Researcher: Which surface of the target does this minibinder cover?

Modeller: Mostly a helical face, with neighbouring strand residues, on a type II toxin-antitoxin system RelE/ParE family toxin from Micrococcaceae. All structures and binding outcomes here are computed, not measured.

Researcher: The target sequence is MADQVKRQWRWYSPRNEGQPVAKRELLDLPKHGQGALIAAMKRYSTGSERSGEVKPIEDHLMELRTQVGNDPFRLIFFRDTPVHAIALHVFYKNQKKLPRQNKKIAKDRLKTWRQAHRDDVDTRD

The starting binder, our first baseline, is DSEDDEAYRLFKMALFDMVKERLKNAADNPSGEAIRIRALTYVRAYEDGGQETKSKVIDILLSDDD

In silico complex, binder last:
């Protein structure tokens, strides 16, 4: 029988100190957005995400998509391993921002995160 | 105003539902009242806490531990 899905969230930080930047972005959202995204994160961690809640954006990037009334809240992440999901960027999707800006932020953070962890897991022979 | 009240109510409902689901997965089969009391405790800690307390509550809610 297939095992239950189990994933663990990590939060992007440019350094391993202080509050992670991605978590601070979540805490800066309106409280209903915080609750909606935390609930979506929990559902993803157990493989119970709702239809349409997780979407690929490009390459390795994925997005948690929530809506509370007319307020869309998004979290861009990637799967570092089968069991670790790295939250890269959290935002309220307003109609006045270019969508490219949020994707660029997440792509830059993915690059930074991978470079910071390359030396720890580099197994070049 | 009424939009802020609705946003606040939805926030509480989302946190309450998540805490309730966590407690059901903890085994023991707790009573509905025990679930409500514990869920309200986490909700209040989140609402009243500063950034660091909110961060700790989030970590607890997202973990598989009790």
């Amino acid at each position: 029988m297939a095992d239950q899905v189990k994933r663990q969230w990590r939060w992007y930080s440019p350094r391993n100190e202080g509050q992670p930047v991605a978590k601070r972005e979540l805490l800066d959202l309106p409280k209903h957005g915080q609750g909606a995204l935390i609930a979506a994160m929990k559902r993803y961690s157990t493989g119970s995400e709702r239809s349409g809640e997780v979407k690929p954006i490009e390459d390795h990037l994925m997005e948690l998509r929530t809506q509370v009334g007319n307020d869309p809240f998004r979290l861009i992440f990637f799967r570092d391993t089968p069991v670790h999901a790295i939250a890269l960027h959290v935002f309220y999707k307003n109609q006045k921002k270019l969508p490219r800006q949020n994707k660029k932020i997440a792509k830059d953070r993915l690059k930074t995160w991978r470079q910071a962890h390359r030396d720890d897991v580099d197994t070049r022979d | 105003d009424s939009e802020d009240d609705e946003a606040y109510r939805l926030f509480k409902m989302a946190l309450f539902d998540m805490v309730k689901e966590r407690l059901k997965n903890a085994a023991d089969n707790p009573s509905g009242e025990a679930i409500r009391i514990r869920a309200l405790t986490y909700v209040r800690a989140y609402e009243d806490g500063g950034q660091e307390t909110k961060s700790k509550v989030i970590d607890i809610l997202l973990s598989d531990d009790d």

Edited residues are always the binder's, and their contact partners the target's. What happens with Phe11→Met, Ile58→Thr, Leu62→Asp and Ser63→Trp? Phe11 rests on Gly35, Ile58 on Leu27 and Ile38, and Leu62 on Met41 and Lys42, which Ser63 grazes.

Modeller: This variant is much less likely to bind, by the model, and has no reliable pose. Making two hydrophobic contacts polar may be costly, but no edit is isolated.

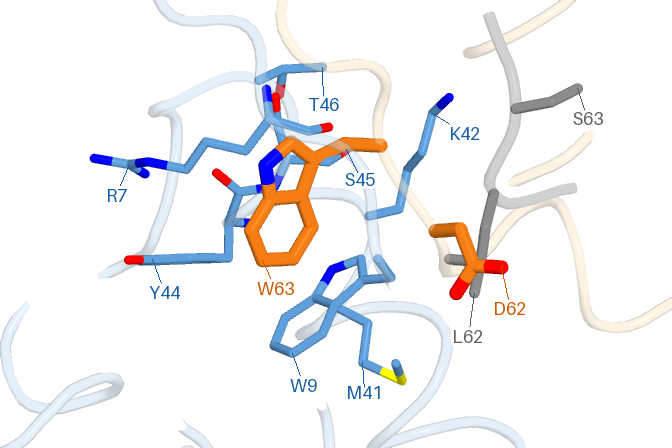
Leu62→Asp and Ser63→Trp overlaid on the baseline pose near target Trp9, Met41 and Lys42, with old side chains gray, new ones orange and target residues blue. Here and below, any dashes link polar atoms that lie close in one sampled model; the text goes by what most predictions agree on, which may be fewer bonds.

Researcher: And Leu10→Tyr, Ser55→Tyr, Ile58→Val and Ser63→Gln? Leu10 touches Val68, and Ser55 hydrogen-bonds to Lys23.

Modeller: Together they make a poorer predicted binder. Both tyrosines add contacts, but Val58 only skims Leu27 and Ile38, and binder Leu61 loses its backbone hydrogen bond to Lys42. Those losses may outweigh the gains.

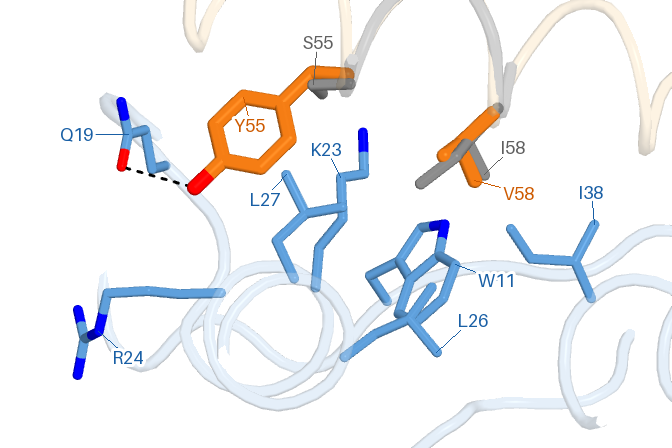
Ser55→Tyr and Ile58→Val beside target Gln19, Lys23, Leu27 and Ile38.

Researcher: What about Asn25→Arg, Gln51→Glu and Ser63→Asn? Asn25 has no lasting contact, while Gln51 lies against Leu27.

Modeller: The set is computed to be neutral. Glu51 forms a salt bridge with Arg24 but sits near the negative Asp28, so the effects may cancel.

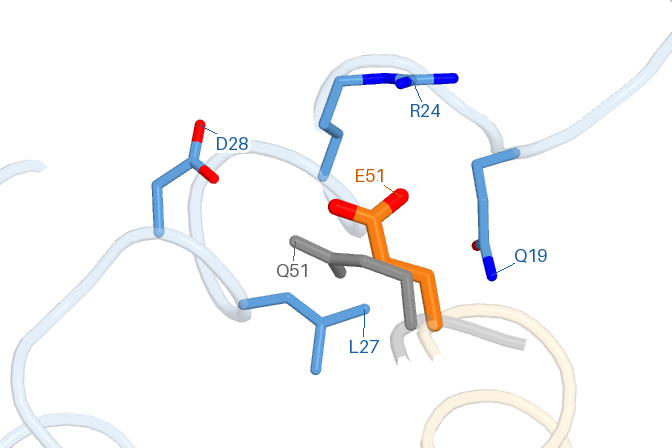
Gln51→Glu near target Arg24, Leu27 and Asp28.

Researcher: Take Leu62→Tyr alone, replacing the leucine on Met41 and Lys42.

Modeller: It is computed to be unfavorable. The ring reaches Trp9, Trp11 and Met41 and hydrogen-bonds to Ile38's backbone, yet binder Leu61's bond to Lys42 disappears. The extra bulk probably unsettles this end of the helix.

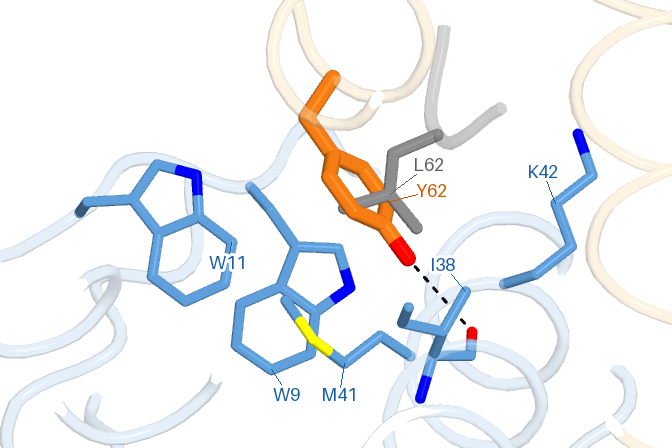
Leu62→Tyr among target Trp9, Trp11, Ile38, Met41 and Lys42.

Researcher: And Asn25→Arg by itself, at that non-contacting position?

Modeller: Predicted binding is essentially unchanged. Arginine finds no steady partner either.

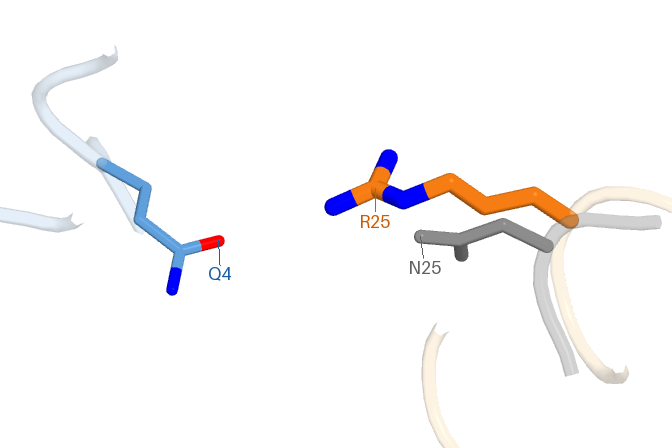
Asn25→Arg near target Gln4, with the old binder overlaid on the new pose.

Researcher: How about Ala7→Gly, Met18→His and Val43→Leu? Ala7 touches His32, Met18 touches Lys42, and Val43 has no regular partner.

Modeller: The variant is about as likely to bind, by the model. Gly7 keeps only faint contacts and His18 hydrogen-bonds to Lys42, perhaps an even trade.

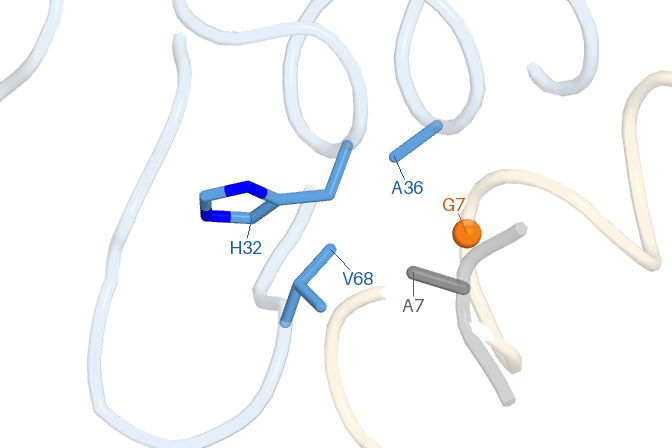
Ala7→Gly near target His32, Ala36 and Val68, with the old binder overlaid on the new pose.

Researcher: Suppose Ala7→Gly, Asn25→Arg and Ser63→Asn come with Arg38→Glu? Binder Arg38 makes no steady contact.

Modeller: That is a better predicted binder, and all four edits enter the baseline. Asn63 brushes Trp9 and Glu38 finds no partner, so contacts don't explain the gain. Only Arg38→Glu is new, but the combination could matter.

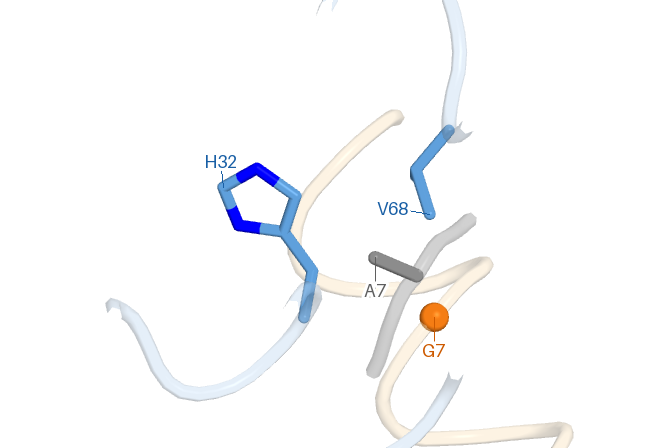
Ala7→Gly near target His32 and Val68, with the old binder overlaid on the new pose.

Researcher: Consider Tyr46→Phe, Ile58→Lys, Asp59→Tyr and Leu61→Phe. Tyr46 hydrogen-bonds to Gln34, Ile58 covers Leu27 and Ile38, Asp59 pairs with Lys23, and Leu61 holds Lys42.

Modeller: They are computed to be strongly unfavorable, leaving no dependable pose. Removing a hydrogen-bonding hydroxyl and a salt bridge while putting charge on a hydrophobic patch could all contribute.

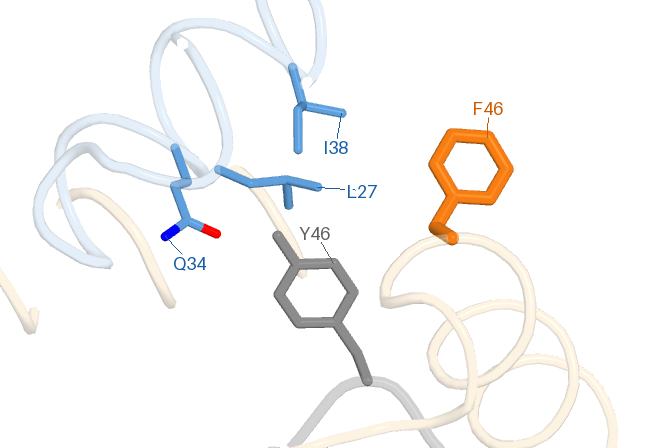
Tyr46→Phe overlaid on the baseline pose near target Leu27, Gln34 and Ile38.

Researcher: What of Asp4→Asn, Gln51→Glu and Asp66→Asn? Asp4 grazes His32, Gln51 meets Leu27, and Asp66 has no firm contact.

Modeller: The prediction stays level. Glu51 again pairs with Arg24, but binder Ile58 slips off Leu27, possibly offsetting that.

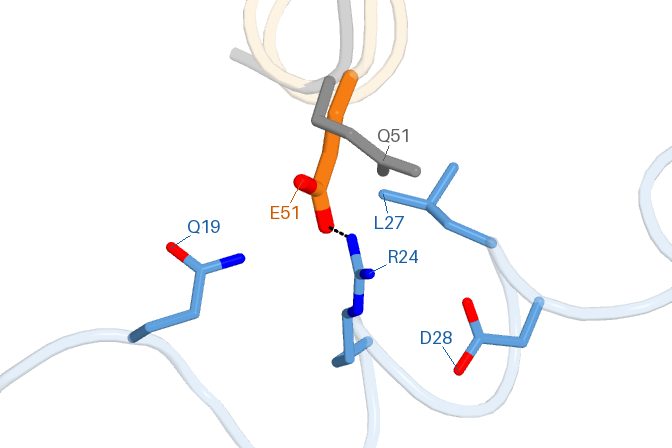
Gln51→Glu beside target Arg24, Leu27 and Asp28.

Researcher: And Glu6→Lys, Tyr8→Phe, Tyr46→Pro and Leu62→Ala? Glu6 lacks a steady partner, Tyr8 lies on Lys31, Tyr46 bonds to Gln34, and Leu62 touches Trp9, Met41 and Lys42.

Modeller: This is a far poorer predicted binder, with no trustworthy pose. Proline may disrupt the second helix, and alanine probably cannot fill leucine's space.

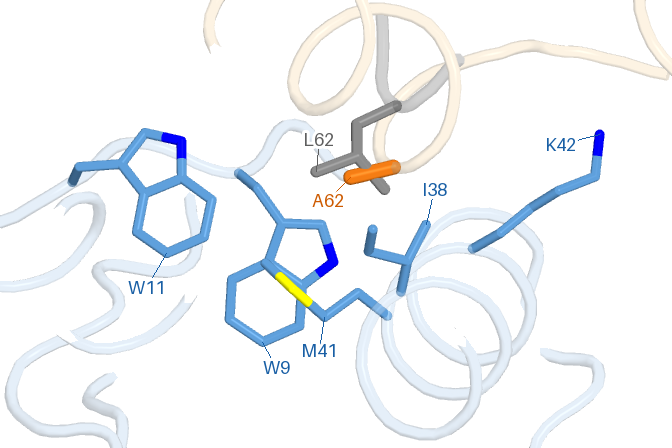
Leu62→Ala near target Trp9, Met41 and Lys42.

Researcher: What does Tyr8→Met do alone, where the ring meets Lys31?

Modeller: It makes the design more likely to bind, by the model, and joins the baseline. Met8 keeps the same partner; its flexible chain may fit better along the lysine's hydrocarbon stem.

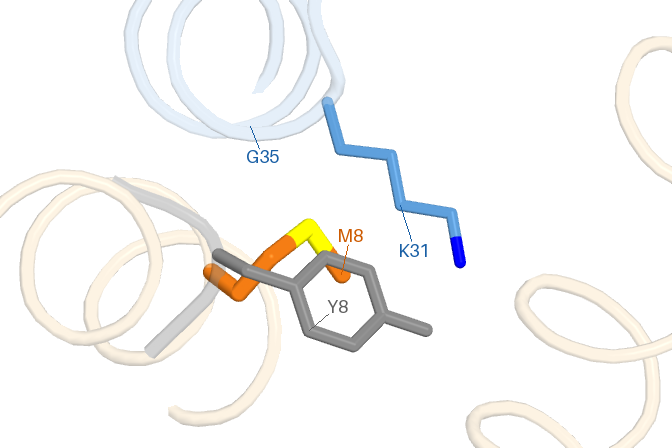
Tyr8→Met beside target Lys31 and Gly35.

Researcher: How do Glu6→Ser, Leu61→Met and Asp65→Glu fare? Glu6 skims Val68 and Gly69, Leu61 lies against Lys42, and Asp65 hydrogen-bonds to Gln8.

Modeller: They are computed to be unfavorable. Met61 keeps the backbone bond to Lys42 but packs against Ile38 instead, and Glu65 loses Gln8. Either shift could matter.

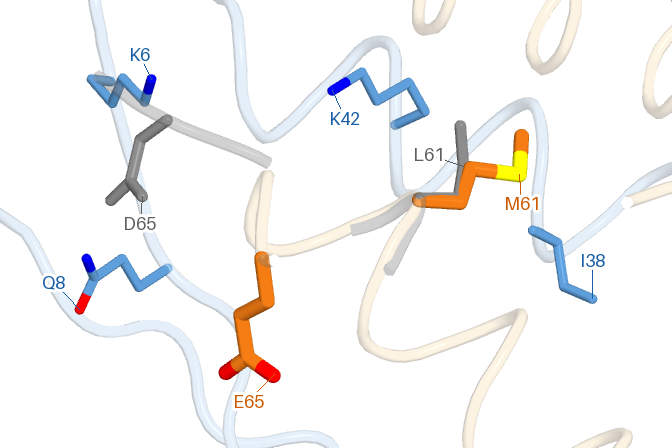
Leu61→Met and Asp65→Glu near target Gln8, Ile38 and Lys42.

Researcher: Then Leu10→Ala, Phe11→Leu and Asp59→Glu? Leu10 now just brushes Ala39 and Arg50, Phe11 covers Gly35 and Ile38, and Asp59 pairs with Lys23.

Modeller: The result is a better predicted binder and becomes the baseline. Leu11 keeps both partners, while Glu59 retains the salt bridge, lies along Lys23 and hydrogen-bonds to Trp11. Its longer reach plausibly helps, though the credit is shared.

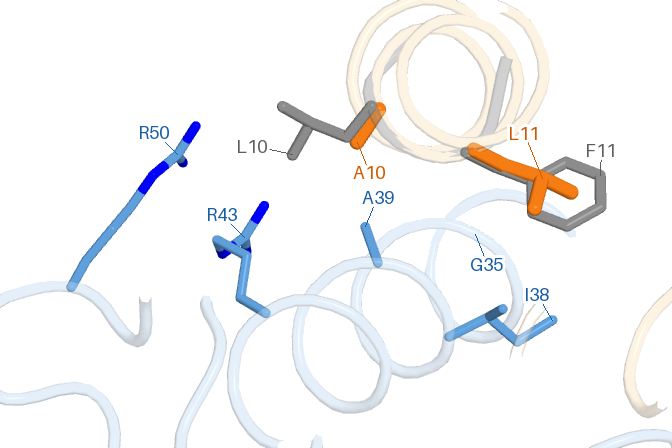
Phe11→Leu and Leu10→Ala near target Gly35, Ile38 and Ala39.

Researcher: What about Asp4→Ser, Glu6→Asp and Leu11→Tyr? Asp4 grazes His32, Glu6 now rests on Val68, and Leu11 on Gly35 and Ile38.

Modeller: By the model, binding is far less likely. Ser4 and Asp6 make no steady contacts, and Tyr11 moves to Lys31. Phenylalanine fitted here earlier, so the trouble may be the hydroxyl or the accompanying edits.

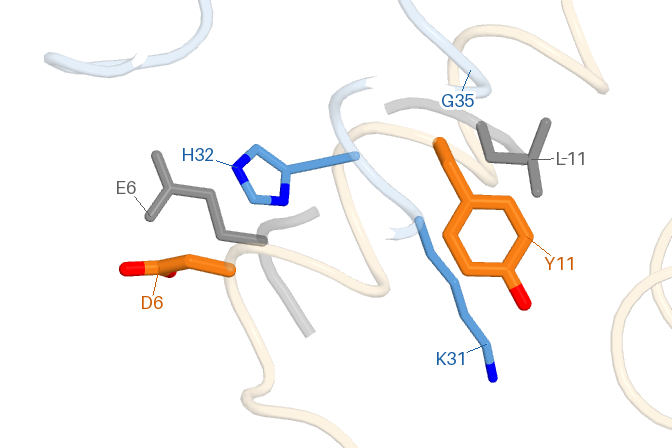
Leu11→Tyr and Glu6→Asp near target Lys31, His32 and Gly35, with the old binder overlaid on the new pose.

Researcher: And Asp5→Ser, Met18→His, Glu21→Ala and Asp65→Ser? None of these positions has a steady contact in this baseline.

Modeller: They are computed to be favorable and are carried forward. Ser5 settles against His32, His18 grazes Lys42, and binder Ile58 regains Leu27. Closer packing or shedding three negative charges might be responsible.

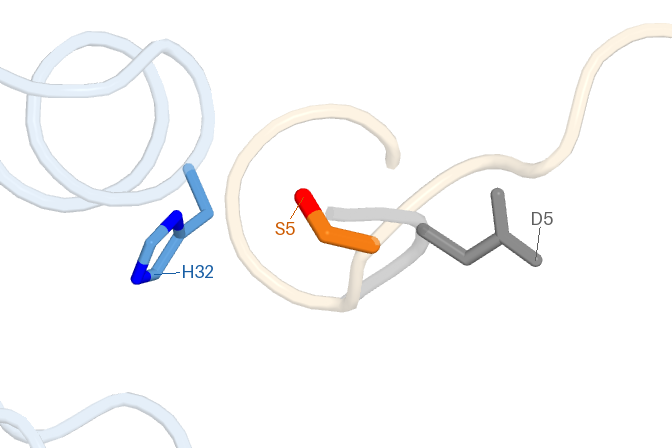
Asp5→Ser beside target His32.

Researcher: What does Ile58→Tyr do, replacing the isoleucine on Leu27 and Ile38?

Modeller: It gives a much poorer predicted binder. Tyr58 keeps both partners, adds Leu26 and hydrogen-bonds to Gln34, but binder Tyr46 loses Gln34 and Ile38, and binder Ser5 leaves His32. The ring apparently displaces its neighbour.

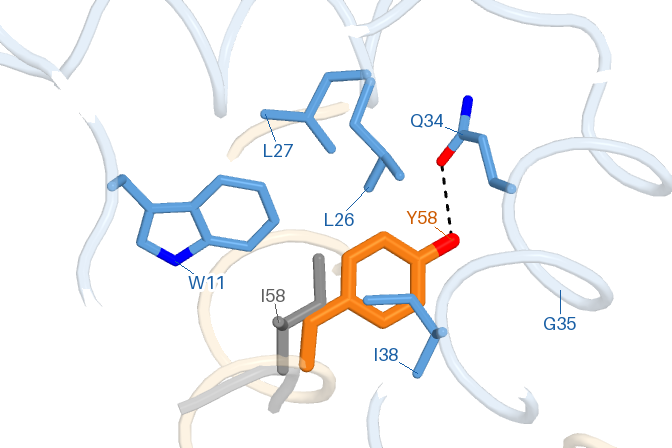
Ile58→Tyr among target Leu26, Leu27, Gln34 and Ile38.

Researcher: Which design comes out best?

Modeller: The baseline completed by the Asp5→Ser set. It has a confidently modelled interface and is a far better predicted binder than the start.

Its sequence is DSEDSEGMRALKMALFDHVKARLKRAADNPSGEAIRIEALTYVRAYEDGGQETKSKVIEILLNDSD

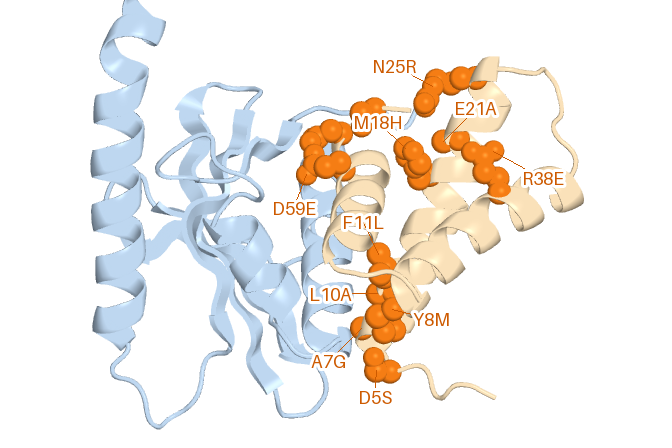
The final complex, with the target pale blue, the binder pale orange and side chains differing from the start as orange spheres.

Researcher: So what does this target want from a binder?

Modeller: The predictions favor medium-sized aliphatic side chains: binder Ile58 on target Leu27 and Ile38, Leu62 on Trp9, Met41 and Lys42, Leu11 on Gly35 and Ile38, and Met8 on Lys31. Around these, they favor binder Tyr46 bonded to target Gln34, Leu61's backbone bonded to Lys42, and Ser55 and Glu59 engaging Lys23, though these were never tested singly.

They disfavor tyrosine at binder positions 58 and 62, and every variant with a smaller or charged residue at either also fares worse. Added contacts seem to help little when they displace existing ones.